The target was a plasmid stabilization protein from Bacillales: MKSDRYKVLWTTYARVALARMKKYKVDPMNVFRRSNSVLADDPKYKADGVSDFPGFEFNGYYWVLIGNIIIIYRIDEELHEVHVDACYFANTGMSHYVFWGIDPDEE

The starting binder was an antibody Fv: VH: EVQLVESGGGLVKPGGSLRLSCAASGFTISDYDMHWVRQAPGKGLEWVSSINGLTGRTYYADSVKGRFTISRDNSGNSLFLQMNSLRVEDTAVYYCARASGGYDDDDAPFNLDNWGQGTLVTVSS VL: QSVLTQTPSASGTPGQRVTISCSGSRSIIGNMLLYWFQQFPGAAPQLLIYRAKYRASGVPARFSGSKSDTSASLAISGLRSEDEAHYYCAAFNLIRGYWVFGGGTKVTVL

Backbone model:
């Protein structure tokens, strides 16, 4: 018996961005597998939000926090697919934690 | 076992200073974001200040900027809050809290899941 | 002028379902990480719900959380006398690094 699972597809840019986020104790392959598992099942419910930030190119996309990584995705209900188009490192306080072009220290 | 123990609270006159300490055990303080959250008697919770564990960058609520300084002593595994120019409205129980999500990408980060017992600061003439 | 607004009190009898709400703008409810804390008299707050809907370790299944565009909800099903406490919603801005707390809701078990 099989649930109504989504196919999770990553753009090349999103895969490369994830691979570049090698961090102290971050495993990109583990994040990739966890993201696919999470988003295959009820991806709209899994979202932490819908992006709406000044000047952000992925506004209107869903986002979800997987470990310290923000996964940016859209859902194609007709094809039953999730498309991961970007990811960013989520942590406070430093330039390597600046996301969406916004520095936490700037107004 | 993760433990956080605050100390240094007490009675102080307006304009005075106090230094709060938070002794951490069961984890390395520089591996985690640490926070001060306060609660005035009979009132709700108010975030005061944070320090990023990895970078040491500090953050302050507008109500305390310029008067309070968060710091840590990594060798002593302790967090501090230096409070200067104290006002009556600074009267509160002050909690230190650790945010989850240090090194393990399987943990949900940013969760304030470990709190100290709090230390009372009373600012009164 | 709290950016997260909670009603100050709620009550129920044992076994009832009590729902607590937390209102805010889309920029907060929709784009920050949402939390619920439980606080007993004389004690530190305890994390109850993280990311709007996930229970913290050791939290009973009768606690559940949900959100919409401008509102978050905490539901307590099968209300018990030990649930009498203050409940705070909170939001963390993971980009700018600050917390906002709601004003709290006192839950009374009649």
């Amino acid at each position: 018996m099989k649930s109504d699972r989504y196919k999770v597809l990553w753009t090349t840019y999103a895969r490369v961005a994830l691979a570049r986020m090698k961090k102290y104790k971050v495993d990109p392959m583990n994040v990739f597998r966890r993201s696919n598992s999470v988003l295959a099942d009820d991806p709209k419910y899994k979202a932490d939000g819908v992006s709406d930030f000044p000047g952000f190119e992925f506004n209107g996309y869903y986002w979800v926090l997987i470990g310290n990584i923000i996964i940016i995705y859209r859902i194609d209900e007709e094809l039953h697919e999730v498309h991961v188009d970007a990811c960013y490192f989520a942590n406070t306080g430093m330039s390597h934690y600046v996301f969406w072009g916004i520095d936490p220290d700037e107004e | 076992e993760v433990q956080l123990v605050e100390s240094g609270g007490g009675l102080v006159k307006p304009g005075g200073s106090l230094r709060l300490s938070c002794a951490a055990s069961g984890f390395t303080i520089s591996d985690y974001d640490m926070h001060w959250v306060r609660q005035a008697p009979g009132k709700g919770l108010e975030w005061v200040s944070s320090i990023n564990g990895l970078t040491g960058r500090t953050y302050y609520a507008d109500s305390v900027k310029g008067r309070f300084t968060i710091s840590r002593d990594n060798s002593g595994n302790s967090l501090f809050l230096q409070m200067n120019s104290l006002r009556v409205e600074d009267t509160a129980v002050y909690y230190c809290a650790r945010a989850s999500g240090g090194y393990d990408d399987d943990d949900a980060p940013f969760n304030l899941d470990n709190w100290g017992q709090g230390t009372l600061v009373t600012v009164s003439s | 002028q709290s950016v997260l607004t909670q009603t100050p009190s709620a009550s129920g009898t044992p076994g009832q379902r009590v729902t607590i709400s937390c209102s805010g703008s889309r920029s907060i409810i929709g784009n920050m990480l949402l939390y619920w804390f439980q606080q007993f008299p004389g004690a530190a707050p305890q994390l109850l719900i993280y990311r709007a809907k996930y229970r913290a370790s050791g939290v009973p299944a009768r606690f559940s959380g949900s959100k919409s565009d401008t509102s978050a909800s905490l539901a307590i099903s099968g209300l018990r006398s030990e649930d009498e406490a203050h409940y705070y919603c909170a939001a963390f801005n993971l980009i700018r690094g600050y917390w906002v707390f709601g004003g709290g809701t006192k839950v009374t078990v009649l």

Binder residues are marked HC (heavy chain) or LC (light chain), and unmarked residues belong to the target. Numbering runs sequentially along each chain, not by an antibody scheme. All structures and binding outcomes here were computed, and none was measured.

The site spanned strand residues Asp48, Trp63, Leu65 and Ile70, loops carrying Phe53, Asn68 and Ala90 through Met94, and nearby helices. In the starting model, the light chain covered the strands, while the heavy chain reached Leu65 and the loops around Asn68 and Thr92. Each trial was compared with the parent sequence, meaning the best design up to that point.

## Trial 1: LC N31H

When LC N31H was introduced, predicted binding weakened. In CDR-L1, LC Asn31 had rested against Phe53. The histidine instead lay against Asp52 and hydrogen-bonded to the Val50 backbone, which apparently did not make up for leaving the aromatic ring. The substitution was dropped.

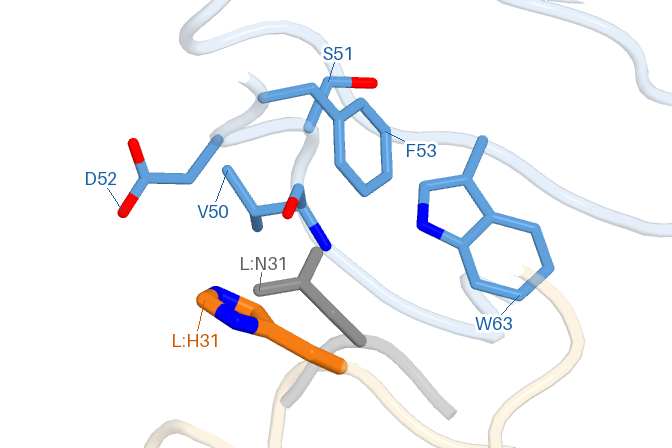
LC N31H is shown near target Val50, Asp52 and Phe53, with the old side chain gray, the new one orange and target residues blue. Each close-up shows one of several predicted models, with close polar atoms joined by dashes; the text follows the consensus of the predictions, so the two can differ.

## Trial 2: HC Y103S and LC M32L/R51W/F92K

Taken together, HC Y103S and LC M32L/R51W/F92K were predicted to disfavor binding strongly. The variant could not be placed reliably, so only the old contacts offered clues. HC Tyr103 had lain against Lys25 and LC Phe92 against Thr92, while LC Met32 only grazed Asp48. In CDR-L2, LC Arg51 had formed a salt bridge with Asp48 and a hydrogen bond to the Leu65 backbone. Tryptophan cannot supply that charge, a plausible cost, though any of the substitutions could have contributed. None was kept.

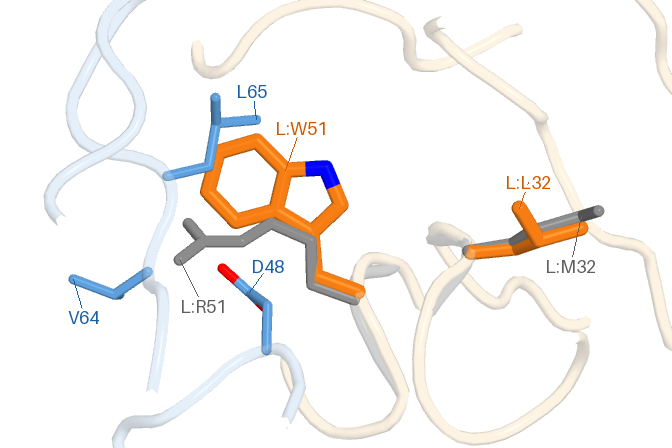
LC R51W and LC M32L are shown near target Asp48, Val64 and Leu65, with the variant laid onto the earlier pose.

## Trial 3: HC L54V/G101N and LC L94F

Following HC L54V/G101N and LC L94F, the complex showed improved predicted binding. In CDR-L3, LC Phe94 met Trp63 and Ile70 as the leucine had, perhaps filling that hydrophobic surface better. In CDR-H3, HC Asn101 turned a glancing contact with Asn68 into a hydrogen bond through its own backbone, and HC Tyr103 gained one to the Tyr24 backbone. HC position 54 had no consistent contact before or after. The credit could not be divided, and all three substitutions entered the parent sequence.

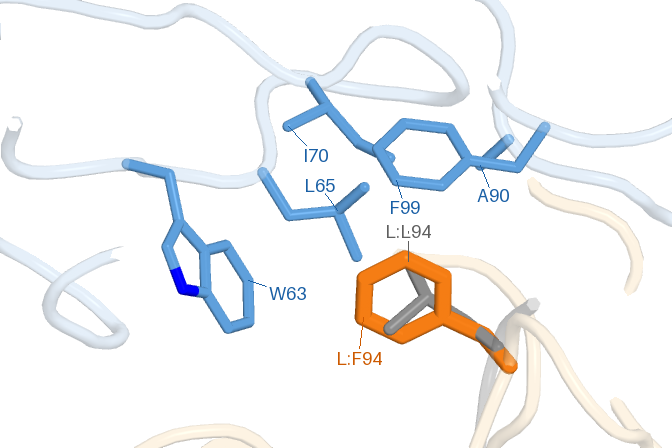
LC L94F is shown with target Trp63, Leu65, Ile70, Ala90 and Phe99.

## Trial 4: HC G53Q/Y59N and LC L33Q

The HC G53Q/Y59N and LC L33Q variant was predicted to be a much worse binder than the parent sequence. It gave no dependable pose and was discarded. HC Gly53 and HC Tyr59 had made little or no contact, but LC Leu33 had sat against Asp48, Trp63 and Leu65. A polar amide on that largely hydrophobic patch was a likely liability, although it was not tested alone.

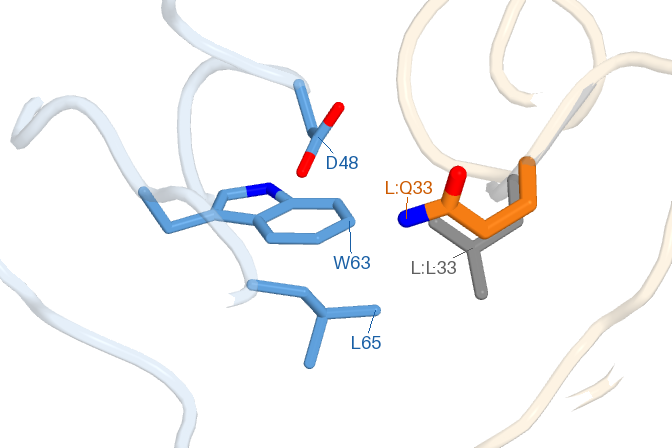
LC L33Q is shown with target Asp48, Trp63 and Leu65.

## Trial 5: HC T55D

When HC T55D was introduced, predicted binding improved. The CDR-H2 threonine had no persistent contact in the parent sequence, and the aspartate only brushed Gly93 and Met94. Elsewhere, LC Ile95 shifted from Phe99 to His96, hydrogen-bonding to it through the binder backbone. The benefit may have been indirect, since the local contacts hardly explained it. The substitution was carried forward.

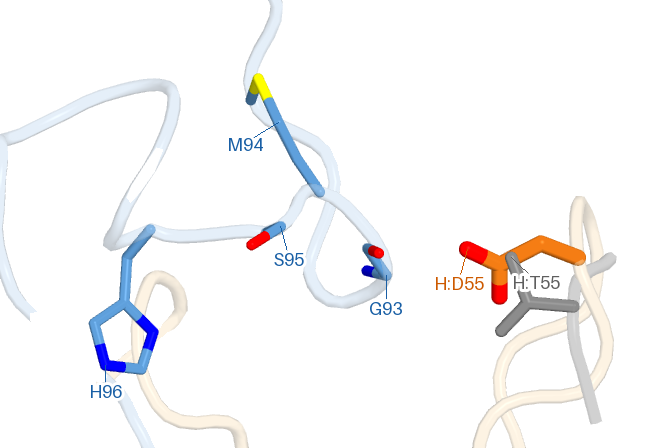
HC T55D is shown beside target Gly93 through His96.

## Trial 6: LC R96Y

On its own, LC R96Y appeared roughly neutral for predicted binding. The CDR-L3 arginine had lain against Glu107, whereas the tyrosine skimmed Pro54 and Gly93. Added packing elsewhere, including LC Phe94 against Ser95, brought no clear net gain. The Glu107 contact seemed dispensable, and the parent sequence stayed as it was.

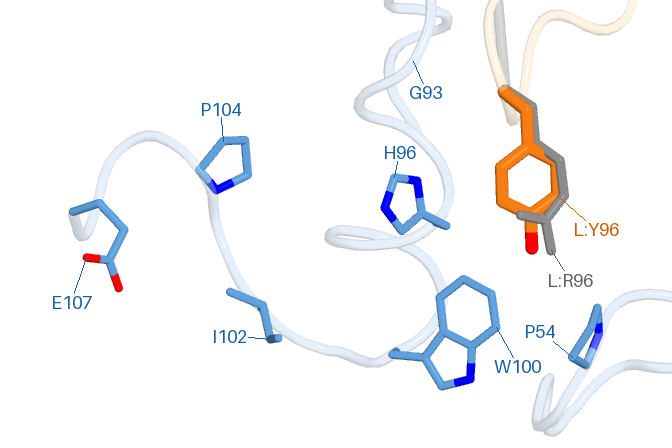
LC R96Y is shown with target residues including Pro54, Gly93, His96 and Glu107.

## Trial 7: LC N31K/R51K/F94Y/R96E

Following LC N31K/R51K/F94Y/R96E, modelled binding was severely impaired. LC Lys51 preserved the Asp48 salt bridge but no longer packed against Leu65, and LC Lys31 moved from the Val50 backbone to Asp52 and Phe53. LC Tyr94 still met Trp63 and Ile70, adding a backbone hydrogen bond with Gly93. LC Glu96 lost touch with Glu107, possibly through charge repulsion, and LC Ile95 released His96. No single cause could be assigned, and the set was rejected.

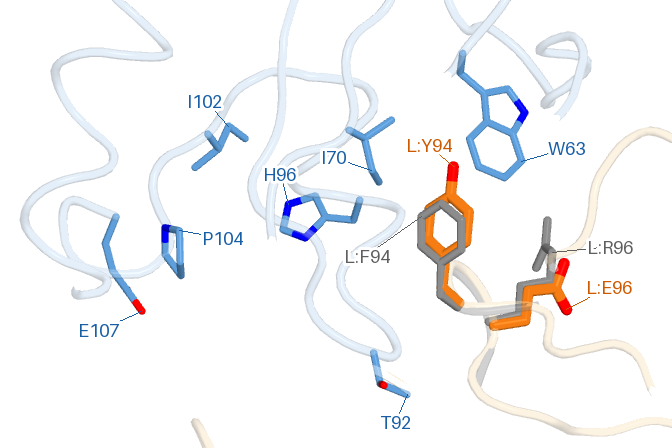
LC F94Y and LC R96E are shown with target residues including Trp63, Ile70, His96 and Glu107.

## Trial 8: HC D55T/P109V and LC F94L/I95P

The HC D55T/P109V and LC F94L/I95P variant was computed to bind far worse than the parent sequence. Besides reversing two accepted substitutions, it replaced the packing of HC Pro109 against Leu65 and Asn68 with faint valine contacts. LC Leu94 missed Trp63, and LC Pro95 exchanged Phe53, His96 and Trp100 for Phe99. Proline restricts the backbone and lacks an amide hydrogen, either of which might explain the lost hydrogen bond to His96. Nothing was retained.

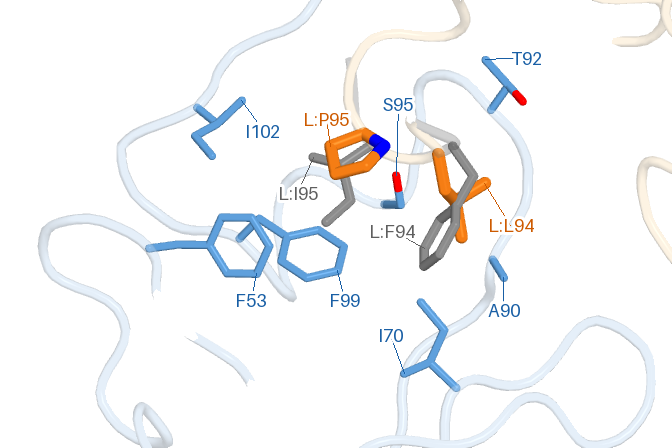
LC I95P and LC F94L are shown with target residues including Phe53, Ile70, Ala90 and Phe99.

## Trial 9: HC N52D/Y59F and LC N31Q

When HC N52D/Y59F and LC N31Q were introduced, predicted binding weakened. Each removed hydrogen bonding: HC Asn52 had bonded to Asn91 and Thr92, HC Tyr59 to the Thr92 backbone, and LC Asn31 to the Val50 backbone. LC Gly30 also lost its backbone pairing with Val50. HC Phe59 settled against Thr92 and Gly93, but that packing seemed a poor exchange, and the parent sequence stood.

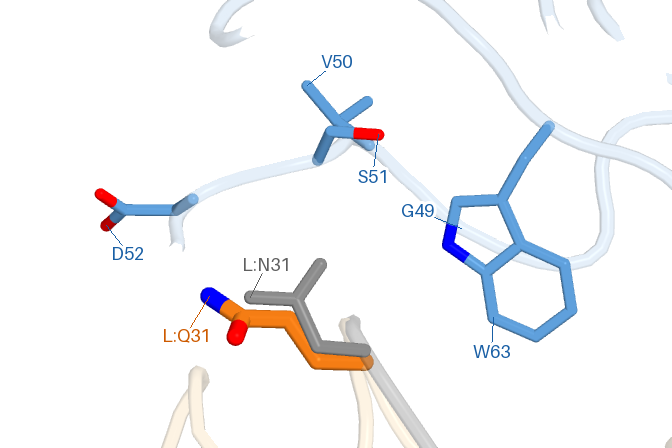
LC N31Q is shown near target Val50, Asp52 and Trp63.

## Trial 10: HC Y59F/F110Y and LC R51K/F92Y

As a group, HC Y59F/F110Y and LC R51K/F92Y appeared to disfavor binding in the prediction. LC Tyr92 gained a hydrogen bond to Thr92, while HC Phe59 lost the one to its backbone. HC Tyr110 kept Ala90 and traded Thr92 for Leu65. LC Lys51 again held the salt bridge without packing against Leu65, hinting that charge alone might not replace arginine. These substitutions were set aside.

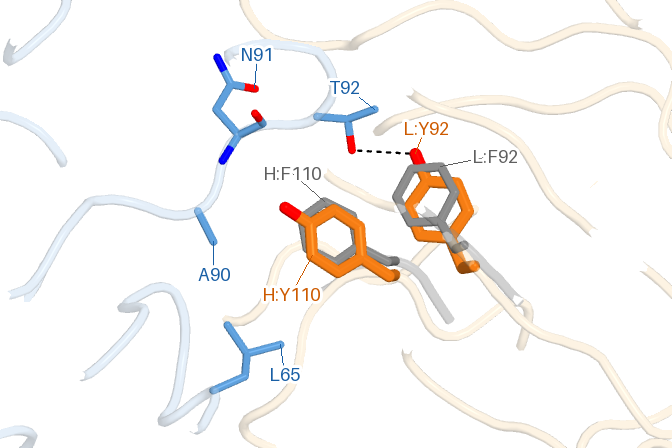
HC F110Y and LC F92Y are shown with target Leu65, Ala90, Asn91 and Thr92.

## Trial 11: LC R96S

Following LC R96S, predicted binding was essentially unchanged. The serine gave up Glu107 and found no stable partner, while LC Ile95 lost its hydrogen bond to His96 but gained Phe99. As in trial 6, the arginine seemed to contribute little, though it remained in the parent sequence.

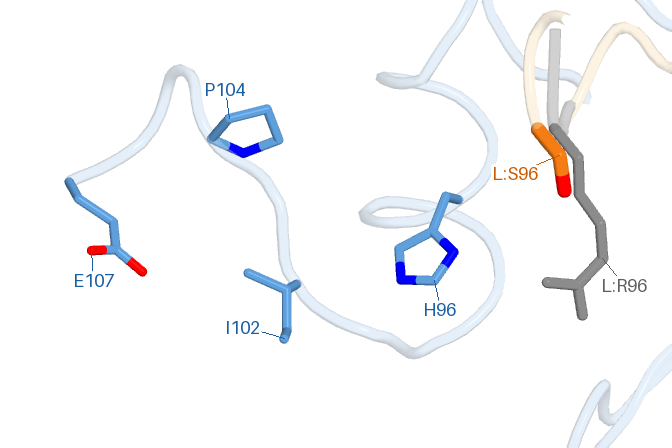
LC R96S is shown with target His96, Ile102, Pro104 and Glu107.

## Trial 12: LC F94M

The LC F94M variant was predicted to be a worse binder than the parent sequence. Methionine still reached Trp63 and Ile70 and added a backbone hydrogen bond with Gly93, although LC Ile95 lost its bond to His96. A rigid ring probably fitted this surface better than a flexible chain, even with new heavy-chain contacts to Asn30, Arg34 and Leu65 in the variant. The phenylalanine stayed.

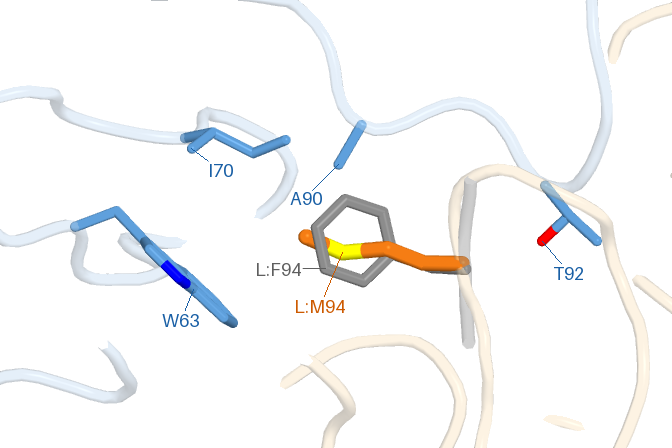
LC F94M is shown with target Trp63, Ile70, Ala90 and Thr92.

## Trial 13: LC R51S

When LC R51S was introduced, predicted binding weakened sharply. The short, neutral serine scarcely reached Asp48, losing the salt bridge along with the hydrogen bond and packing at Leu65. Hydrogen bonds from LC Lys53 to Tyr45 and LC Ile95 to His96 also disappeared. This single substitution gave the clearest evidence that LC Arg51 anchored the interface, and the arginine was kept.

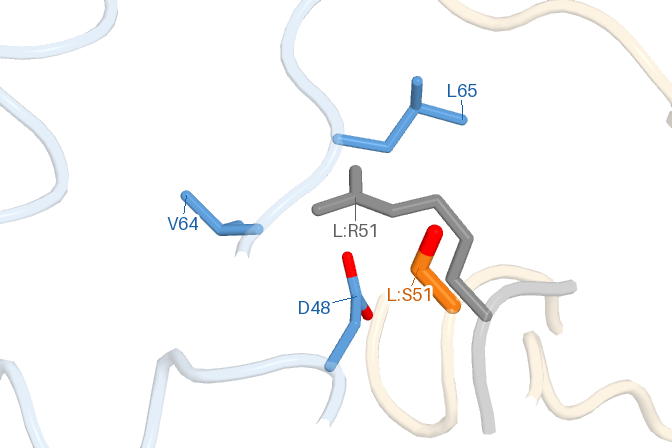
LC R51S is shown with target Asp48, Val64 and Leu65.

## Trial 14: HC D33N and LC K53L/I95A/R96Y

Together, HC D33N and LC K53L/I95A/R96Y were predicted to favor binding. In CDR-H1, HC Asn33 hydrogen-bonded to Asn91 in place of Thr92. LC Leu53 stayed against Tyr45 without the lysine's hydrogen bond. LC Ala95 gave up Trp100 but kept Phe53 and added backbone-to-backbone bonding with His96, against which LC Tyr96 now packed. HC Asp55 also gained a hydrogen bond to the Gly93 backbone.

The smaller alanine may have let CDR-L3 settle around His96. Since LC R96Y alone had been neutral, the gain presumably depended on its companions. All four were accepted.

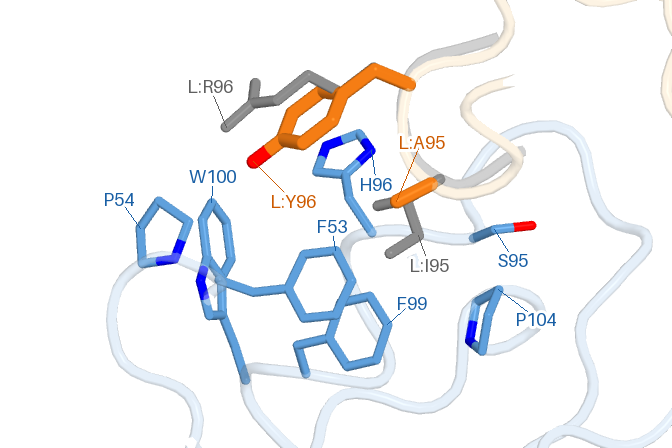
LC I95A and LC R96Y are shown with target residues including Phe53, His96, Phe99 and Trp100.

## The resulting design

The best design carried HC D33N/L54V/T55D/G101N and LC K53L/L94F/I95A/R96Y. Its interface was modelled with confidence, and its predicted binding was far better than that of the starting Fv.

Its sequence was: VH: EVQLVESGGGLVKPGGSLRLSCAASGFTISDYNMHWVRQAPGKGLEWVSSINGVDGRTYYADSVKGRFTISRDNSGNSLFLQMNSLRVEDTAVYYCARASNGYDDDDAPFNLDNWGQGTLVTVSS VL: QSVLTQTPSASGTPGQRVTISCSGSRSIIGNMLLYWFQQFPGAAPQLLIYRALYRASGVPARFSGSKSDTSASLAISGLRSEDEAHYYCAAFNFAYGYWVFGGGTKVTVL

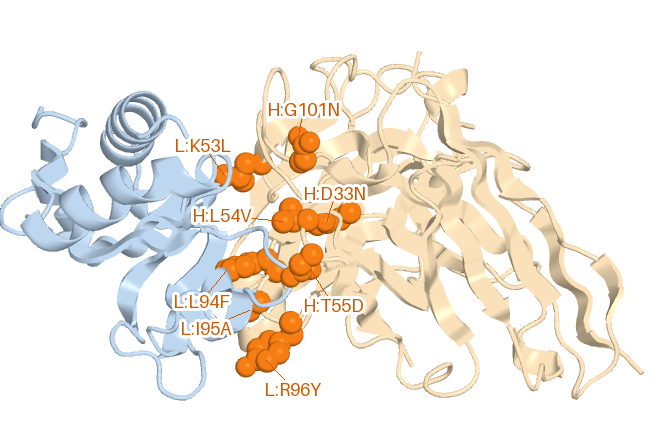
The whole final complex is shown with the target pale blue, the binder pale orange and side chains that differ from the start as orange spheres.

For this target, the predictions most clearly favored arginine at LC 51, engaging both Asp48 and Leu65, and phenylalanine at LC 94, against Trp63 and Ile70. Single substitutions also supported asparagine over histidine at LC 31 and aspartate over threonine at HC 55, while LC 96 tolerated arginine, tyrosine or serine.

Combined substitutions pointed more tentatively to nonpolar packing around Leu65 from LC Leu33 and HC Pro109, and to heavy-chain hydrogen bonds with Asn68 and the loop from Asn91 to Gly93. They also suggested a small residue at LC 95, beside LC Tyr96, with its backbone free to pair with His96.

The predictions argued against a short, neutral side chain at LC 51 and methionine at LC 94. Less certainly, they disfavored lysine or tryptophan at LC 51, glutamine at LC 33, proline at LC 95 and removal of the HC Tyr59 hydroxyl.